# Shaping a nanobody against ribosomal protein bL21

The surface this nanobody covers on large ribosomal subunit protein bL21 is a set of strands and the loops beside them. It offers hydrophobic side chains to rest against, backbone groups open to hydrogen bonding, and a scattering of charges. Every structure and binding effect described here is inferred by computation, not measured.

Target sequence: MVYAIVRAGGRQEKVSVGDFVTLNRVAGGAGSTIELPALLLVDGDKITTAAADLAKVTVTAEILQDLRGPKIVIQKFKNKTGYKKRQGHRQELTKVKITGIK

Starting binder sequence: EVQLLESGGGEVQPGGSLRLSCAASGFTFSKYYMSWYRQAPGKQREWVSVISIGGNTGNAESVKGRFTISRDNAKNTLYLQMSSLRAEDTAVYYCVRLYPKGTPGADEEHDYWGQGTLVTVKP

In silico complex, binder last:
């Protein structure tokens, strides 16, 4: 069993080679390759968590397409007046395929 | 039916200790990597600790030296011993069964999560 936990924007993702993962938008077009920083590498019974060793770990992913996330409605309250202010937002996202964990 | 039932959460003072337990059923416990995750209020969930089928372990940097994952395969139970607790450790803690990366085609190629147990470290 080979997997890594990577930091992708403000969150962590558990990934293996061949996984599809949705990240916050990254620069680069479809077909571009990116690297994701690892927090953990599991390779069978070998578990790597030391920062010096993780710096040598390369998690590669291929950008497949840009996406937009679900619409998120942000409500803001003002001073218990019953007034609500709503602001629509969609996350700009990138779908990637994990191509290697070395 | 896979079940993961966490227990042992509660309120504790800073510097205190707790031991979380996760009773597992509905699968061959000894054949699975197991993990703890946590989610603090208003935060994204984060990985805490992992244990392999052979008993090798790893901890996230934020808990290294303070938390110890262990398992008792005879009792189908996963543990997290937490010590030197800090306010930032306040979170719901989840027992997780990790799926092995596999071929085909089972409808449930995903990790299994318990319902969580709340740990509150009071300031």

In the starting model, the binder's framework Trp47 and CDR2 Val50 cover a hydrophobic patch made of target Ile5, Leu40 and Ile47. Binder Tyr33, Ser52, Gly54 and Asn56 gather around the target's Gly44–Asp45 loop. From CDR3, Lys101 and Asp111 form salt bridges with target Asp19 and Lys14, respectively.

Each trial edits the reference, meaning the best binder so far. At first, that is the starting design.

Trial 1. After Tyr33Phe in CDR1 and Asn56Gly in CDR2, predicted binding deteriorates. Phe33 still rests against target Met1 and Val42, but has no hydroxyl to bond with the backbone of target Gly44. Gly56 gives up the hydrogen bond to the target's Asp45 backbone. Binder Ser52 also loses its bond to that aspartate, and binder Lys101 loses its salt bridge, so the cost may lie in a thinner polar network.

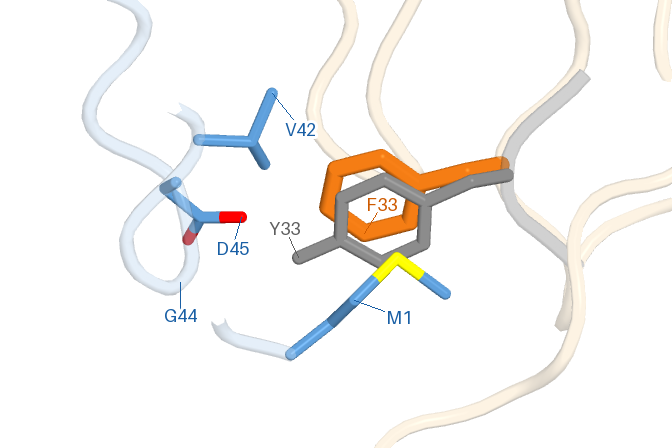
Tyr33Phe beside target Met1, Val42, Gly44 and Asp45, with the old side chain gray, the new one orange and target residues blue. Only one of the repeated predictions is pictured each time, with dashes for its possible hydrogen bonds; the text counts only contacts that most of the models share.

Trial 2. Carrying Asn56Gly and the CDR3 edit Lys101Arg, the binder is predicted to bind far less readily. In the reference, these positions hold target Asp45 and Asp19. Arginine keeps the positive charge, but the variant has no reliable modelled placement, so contacts cannot show which edit matters.

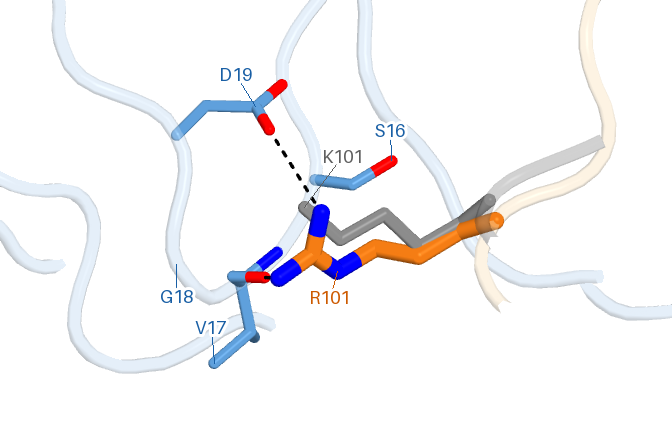
Lys101Arg with target Ser16, Val17, Gly18 and Asp19.

Trial 3. With Asn56Arg and the CDR3 edit Tyr99Pro, modelled binding appears greatly diminished. Arginine is much longer than the asparagine that bonds to target Asp45. Binder Tyr99 only grazes target Met1 and Lys14, but proline would restrict the loop's backbone. Either could hurt, and the complex is too uncertain to tell.

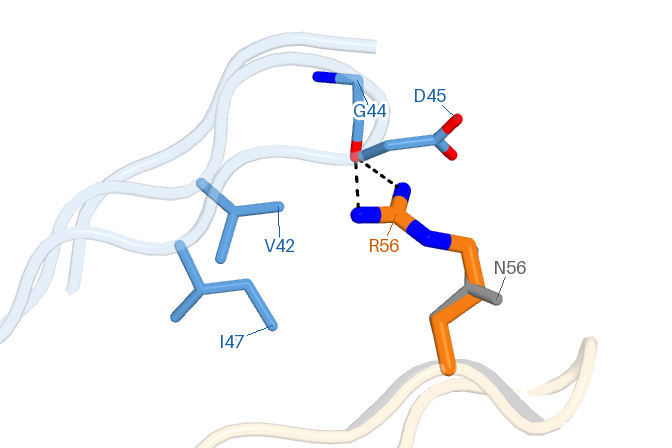
Asn56Arg with target Val42, Gly44, Asp45 and Ile47, the old binder overlaid on the new pose.

Trial 4. After Tyr33Phe and Asn56Ser, predicted binding remains comparable, and the reference stays. Phe33 again lacks the bond to target Gly44, but Ser56 keeps the one to the target's Asp45 backbone and also touches target Ile47. This variant differs from trial 1 only at position 56, which suggests that a small hydrogen-bonding side chain serves better there than none.

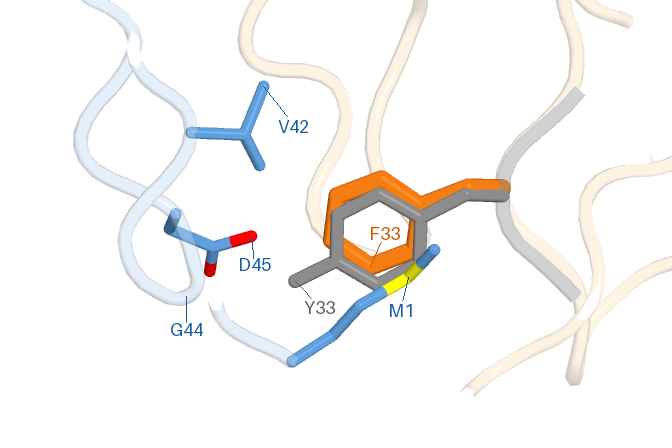
Tyr33Phe with target Met1, Val42, Gly44 and Asp45.

Trial 5. Given Leu98Glu and Pro100Met in CDR3, the binder is expected to bind slightly more readily. Glu98 trades leucine's packing against target Tyr3 and Lys14 for a salt bridge to that lysine. Met100 lies against target Met1 and Tyr3, where proline hardly reached, and the backbone of binder Tyr99 gains a hydrogen bond to target Lys14. Either edit could be responsible, and both enter the reference.

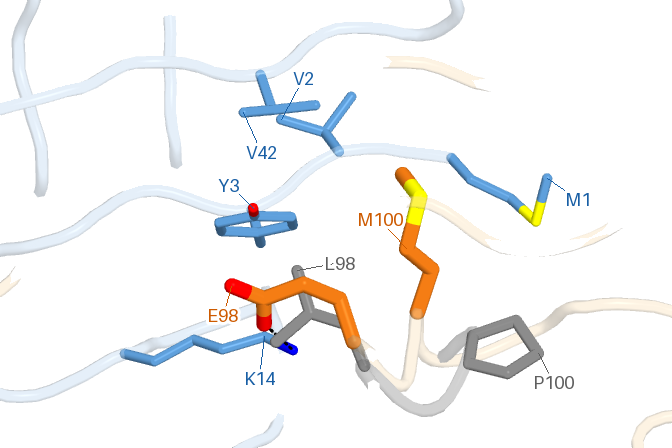
Leu98Glu and Pro100Met with target Met1, Val2, Tyr3, Lys14 and Val42.

Trial 6. In the presence of Glu98Gln and Tyr99Ile, computed binding appears diminished. Neutral Gln98 replaces the salt bridge to target Lys14 with a hydrogen bond to target Tyr3. Ile99 keeps its backbone bond, while binder Lys101 slips off target Ser16. The lost charge pair may matter, or branched isoleucine may alter the loop's shape.

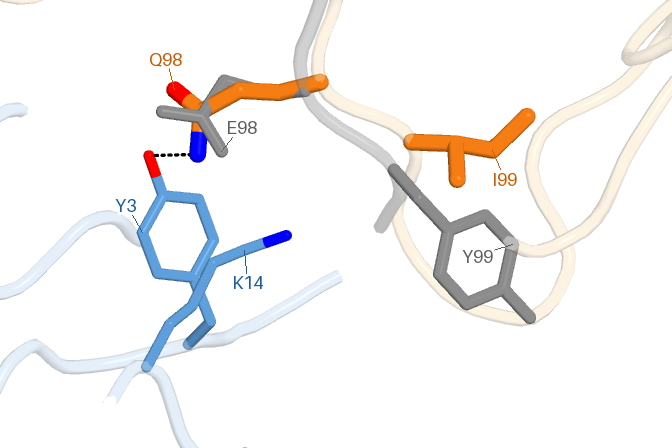
Glu98Gln and Tyr99Ile with target Tyr3 and Lys14.

Trial 7. After Met100Trp and Asp111Gly, predicted binding deteriorates sharply. Despite its size, Trp100 only brushes target Met1 and leaves target Tyr3. Gly111 cannot form the salt bridge to target Lys14, and binder Tyr99 loses its bond to the same lysine. New contacts with target Met1 from binder positions 33, 98 and 99 apparently do not compensate.

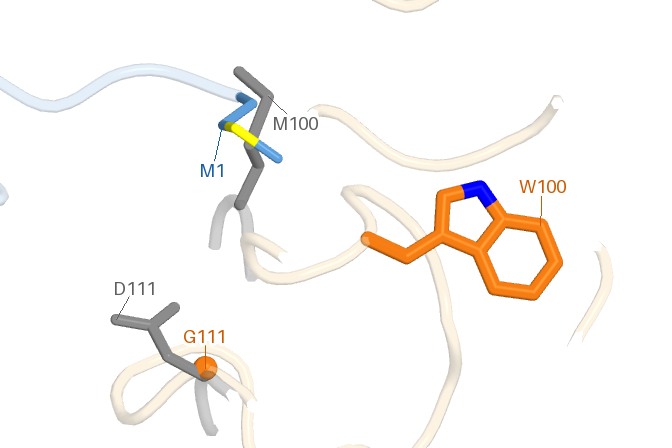
Met100Trp and Asp111Gly with target Met1, the old binder overlaid on the new pose.

Trial 8. With Glu98Leu and Met100Leu, the binder is predicted to bind more readily, and it becomes the reference. Leu98 gives up the salt bridge and again lies against target Tyr3 and Lys14, while Leu100 keeps methionine's contacts with target Met1 and Tyr3. The binder now differs from the start only by Pro100Leu, so the gain over the start belongs to that edit. Leucine probably covers hydrophobic surface that proline leaves bare.

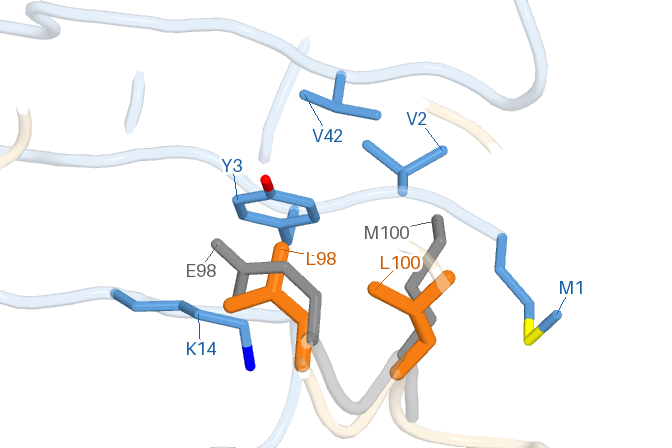
Met100Leu and Glu98Leu with target Met1, Val2, Tyr3, Lys14 and Val42.

Trial 9. With Gly54Asn in CDR2 and Tyr99Gln in CDR3, modelled binding appears diminished. Binder Asn54 and Asn56 gain hydrogen bonds to target Asp45, and Gln99 retains the backbone bond to target Lys14. However, binder Leu98, Leu100 and Lys101 lose their packing against target Tyr3, Met1 and Ser16, respectively. A looser CDR3 may outweigh the added bonds.

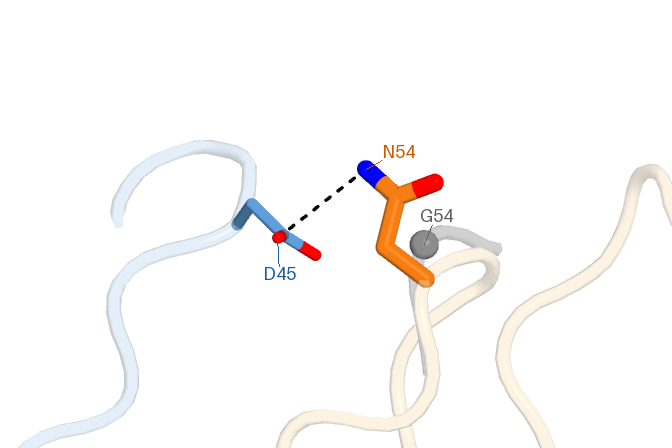
Gly54Asn with target Asp45.

Trial 10. After the CDR2 edits Asn56Arg and Asn59Tyr, predicted binding deteriorates greatly. Arg56 leans on target Asp45 and Ile47 without making asparagine's backbone bond, and Tyr59 stays at the fringe of target Thr49. The binder's Ser52 hydrogen bond and Lys101 salt bridge both disappear. Packing by a long side chain seems a poor substitute for these polar links.

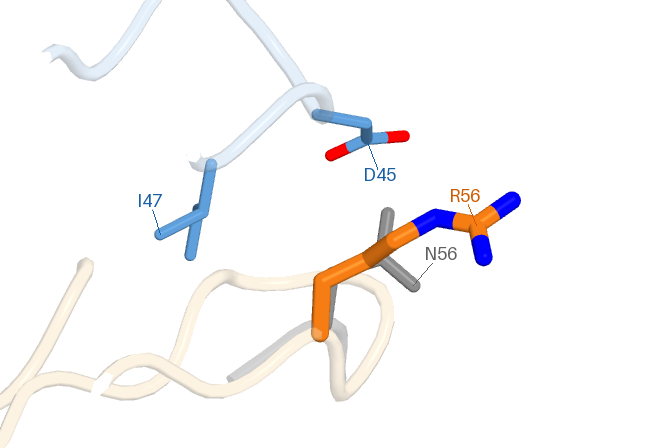
Asn56Arg with target Asp45 and Ile47.

Trial 11. Carrying Tyr33His and Asn56Tyr, the binder is expected to bind far less readily. Both replaced residues bond to the backbone of the target's Gly44–Asp45 loop. No dependable arrangement emerges for the variant, so a poorer fit to target Val42 or crowding at binder position 56 remains conjecture.

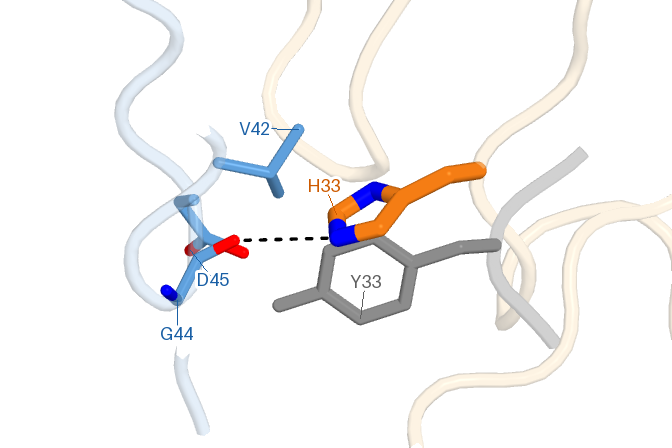
Tyr33His with target Val42, Gly44 and Asp45.

Trial 12. In the presence of Tyr33Ser and Lys101Leu, computed binding appears much diminished. Serine lacks the ring that covers target Val42. Leucine lacks the amine that suits target Asp19 and the backbone of target Val17. Both losses are plausible causes, though the binder's position is too uncertain to read new contacts.

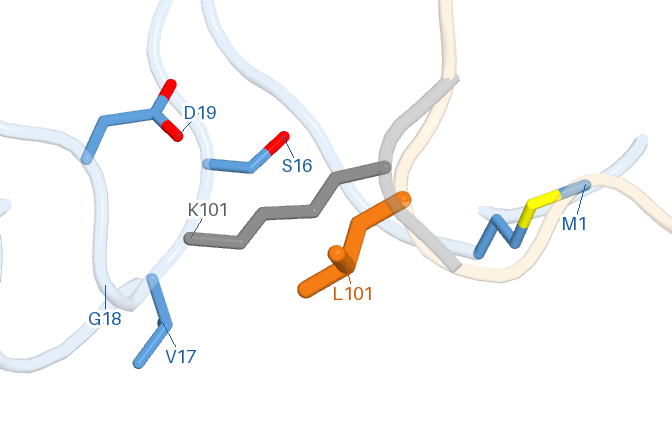
Lys101Leu with target Met1, Ser16, Val17, Gly18 and Asp19.

Trial 13. After Thr103Trp and Asp111Tyr in CDR3, predicted binding falls steeply. Binder Thr103 scarcely meets target Met1, whereas Asp111 pairs with target Lys14. The model offers no trustworthy complex, but as in trial 7, a large drop accompanies removal of that negative charge.

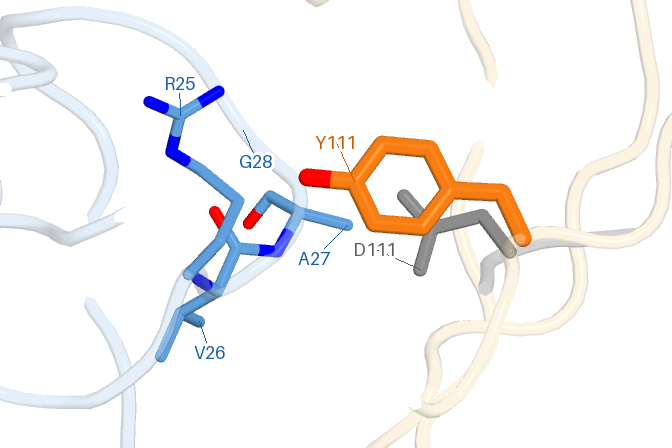
Asp111Tyr with target Arg25, Val26, Ala27 and Gly28, the old binder overlaid on the new pose.

Trial 14. Given Gly58Ile in CDR2 and Leu98Tyr in CDR3, the binder is predicted to bind far less readily. Both edits add bulk, one near target Ile47 and Thr49, the other against target Tyr3 and Lys14. Crowding is possible, but there is no settled binding geometry to confirm it.

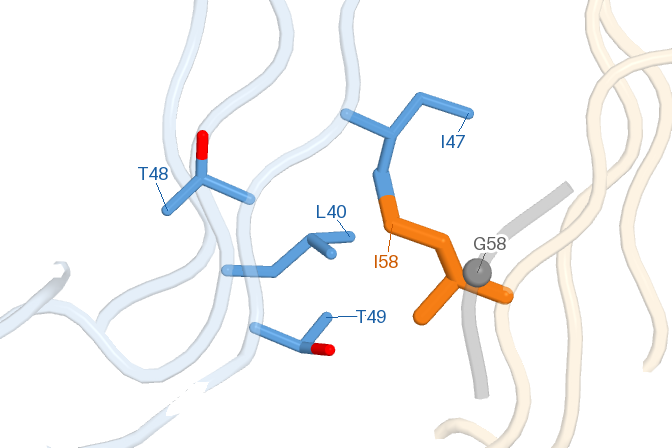
Gly58Ile with target Leu40, Ile47, Thr48 and Thr49.

Trial 15. With Thr57Tyr in CDR2 and Leu98Met in CDR3, modelled binding appears greatly diminished. Tyr57, like threonine, only skims target Ile47, and Met98 keeps leucine's partners, target Tyr3 and Lys14. Binder Asp111 loses its packing against that lysine, while new hydrogen bonds form to target Asp45. These contacts do not explain so large a drop.

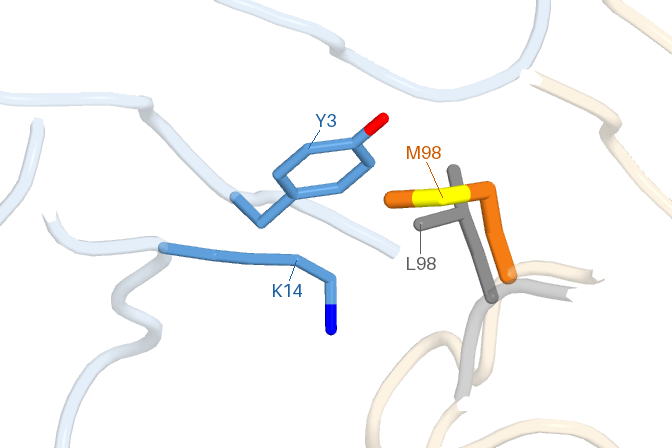
Leu98Met with target Tyr3 and Lys14.

Trial 16. After Tyr33Phe and Thr103Asp, predicted binding improves slightly, and both edits join the reference. Phe33 stays on target Val42 but lets go of target Gly44, and Asp103 makes fuller contact with target Met1 than threonine does. Binder Leu98 and Asp111 lose some packing. The closer approach to Met1 may help, but neither edit is tested alone.

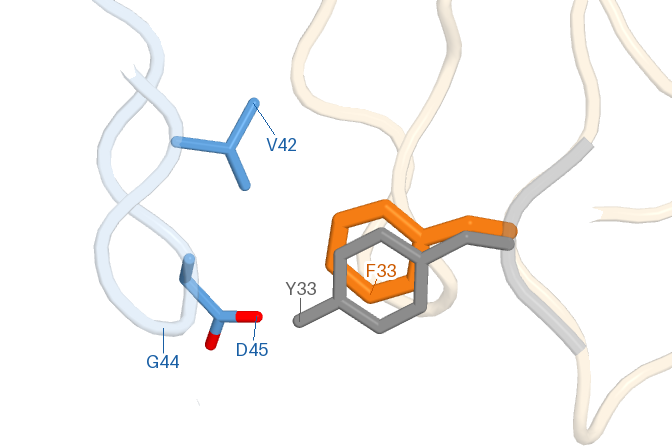
Tyr33Phe with target Val42, Gly44 and Asp45.

Trial 17. Carrying Thr57Ile and Gly58Asn, the binder is expected to bind far less readily. Both original residues sit lightly by target Ile47. The variant docks differently, with Ile57 making no consistent contact and Asn58 bonding to target Glu62 and touching target Leu64. The original pair may matter more for the shape of CDR2 than for direct contact.

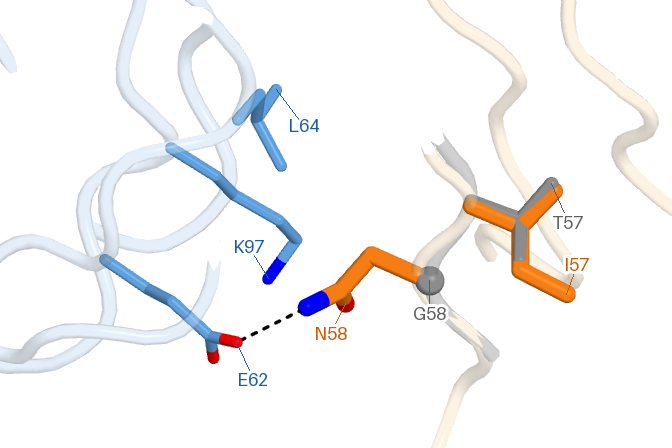
Gly58Asn and Thr57Ile with target Glu62, Leu64 and Lys97, the old binder overlaid on the new pose.

Trial 18. In the presence of Phe33Tyr and Lys101Met, computed binding appears greatly diminished. Tyr33 regains its bond to target Gly44. Met101 still touches target Ser16, but loses the salt bridge to target Asp19 and the hydrogen bond to the target's Val17 backbone. Since earlier references tolerate Tyr33, the missing amine is the likelier cause.

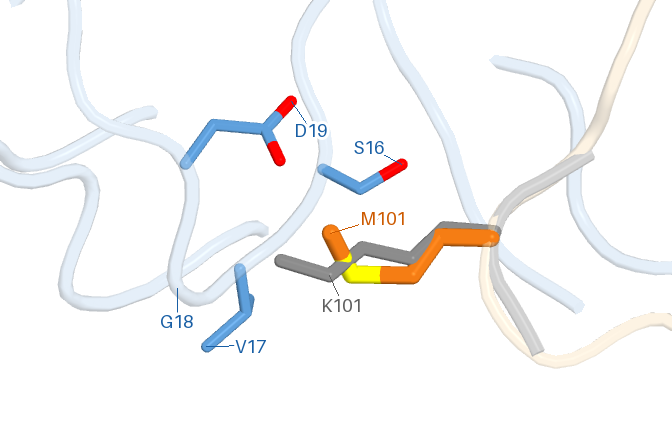
Lys101Met with target Ser16, Val17, Gly18 and Asp19.

The best design overall comes from trial 16. It differs from the start by Tyr33Phe, Pro100Leu and Thr103Asp, and its predicted binding is far better.

Final binder sequence: EVQLLESGGGEVQPGGSLRLSCAASGFTFSKYFMSWYRQAPGKQREWVSVISIGGNTGNAESVKGRFTISRDNAKNTLYLQMSSLRAEDTAVYYCVRLYLKGDPGADEEHDYWGQGTLVTVKP

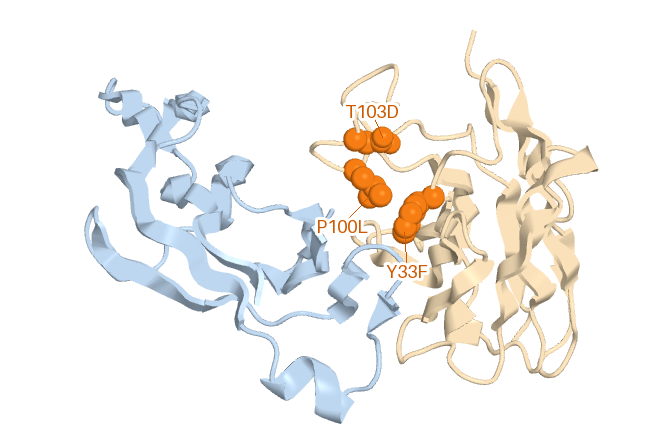
The whole final complex, with the target pale blue, the binder pale orange and side chains that differ from the start as orange spheres.

For this target, the predictions favor hydrophobic packing supported by two salt bridges. Binder Trp47 and Val50, never edited here, cover target Ile5, Leu40 and Ile47. Phenylalanine or tyrosine at binder position 33 covers target Val42, and leucine at 100, the best-supported gain, covers target Met1 and Tyr3. Binder Lys101 pairs with target Asp19, and binder Asp111 with target Lys14, which also meets the binder's Leu98 and Tyr99 backbone. Binder position 56 suits a small polar side chain, asparagine or serine, that can bond to the target's Asp45 backbone.

The predictions disfavor replacing binder Lys101 or Asp111, putting glycine or a large residue at 56, adding bulk at 57 or 58, and placing large aromatics at 98 or 100. Most of these warnings rest on paired edits, so the blame is tentative. Extra contacts alone do not ensure better predicted binding, and the favored designs add hydrophobic coverage while keeping both salt bridges intact.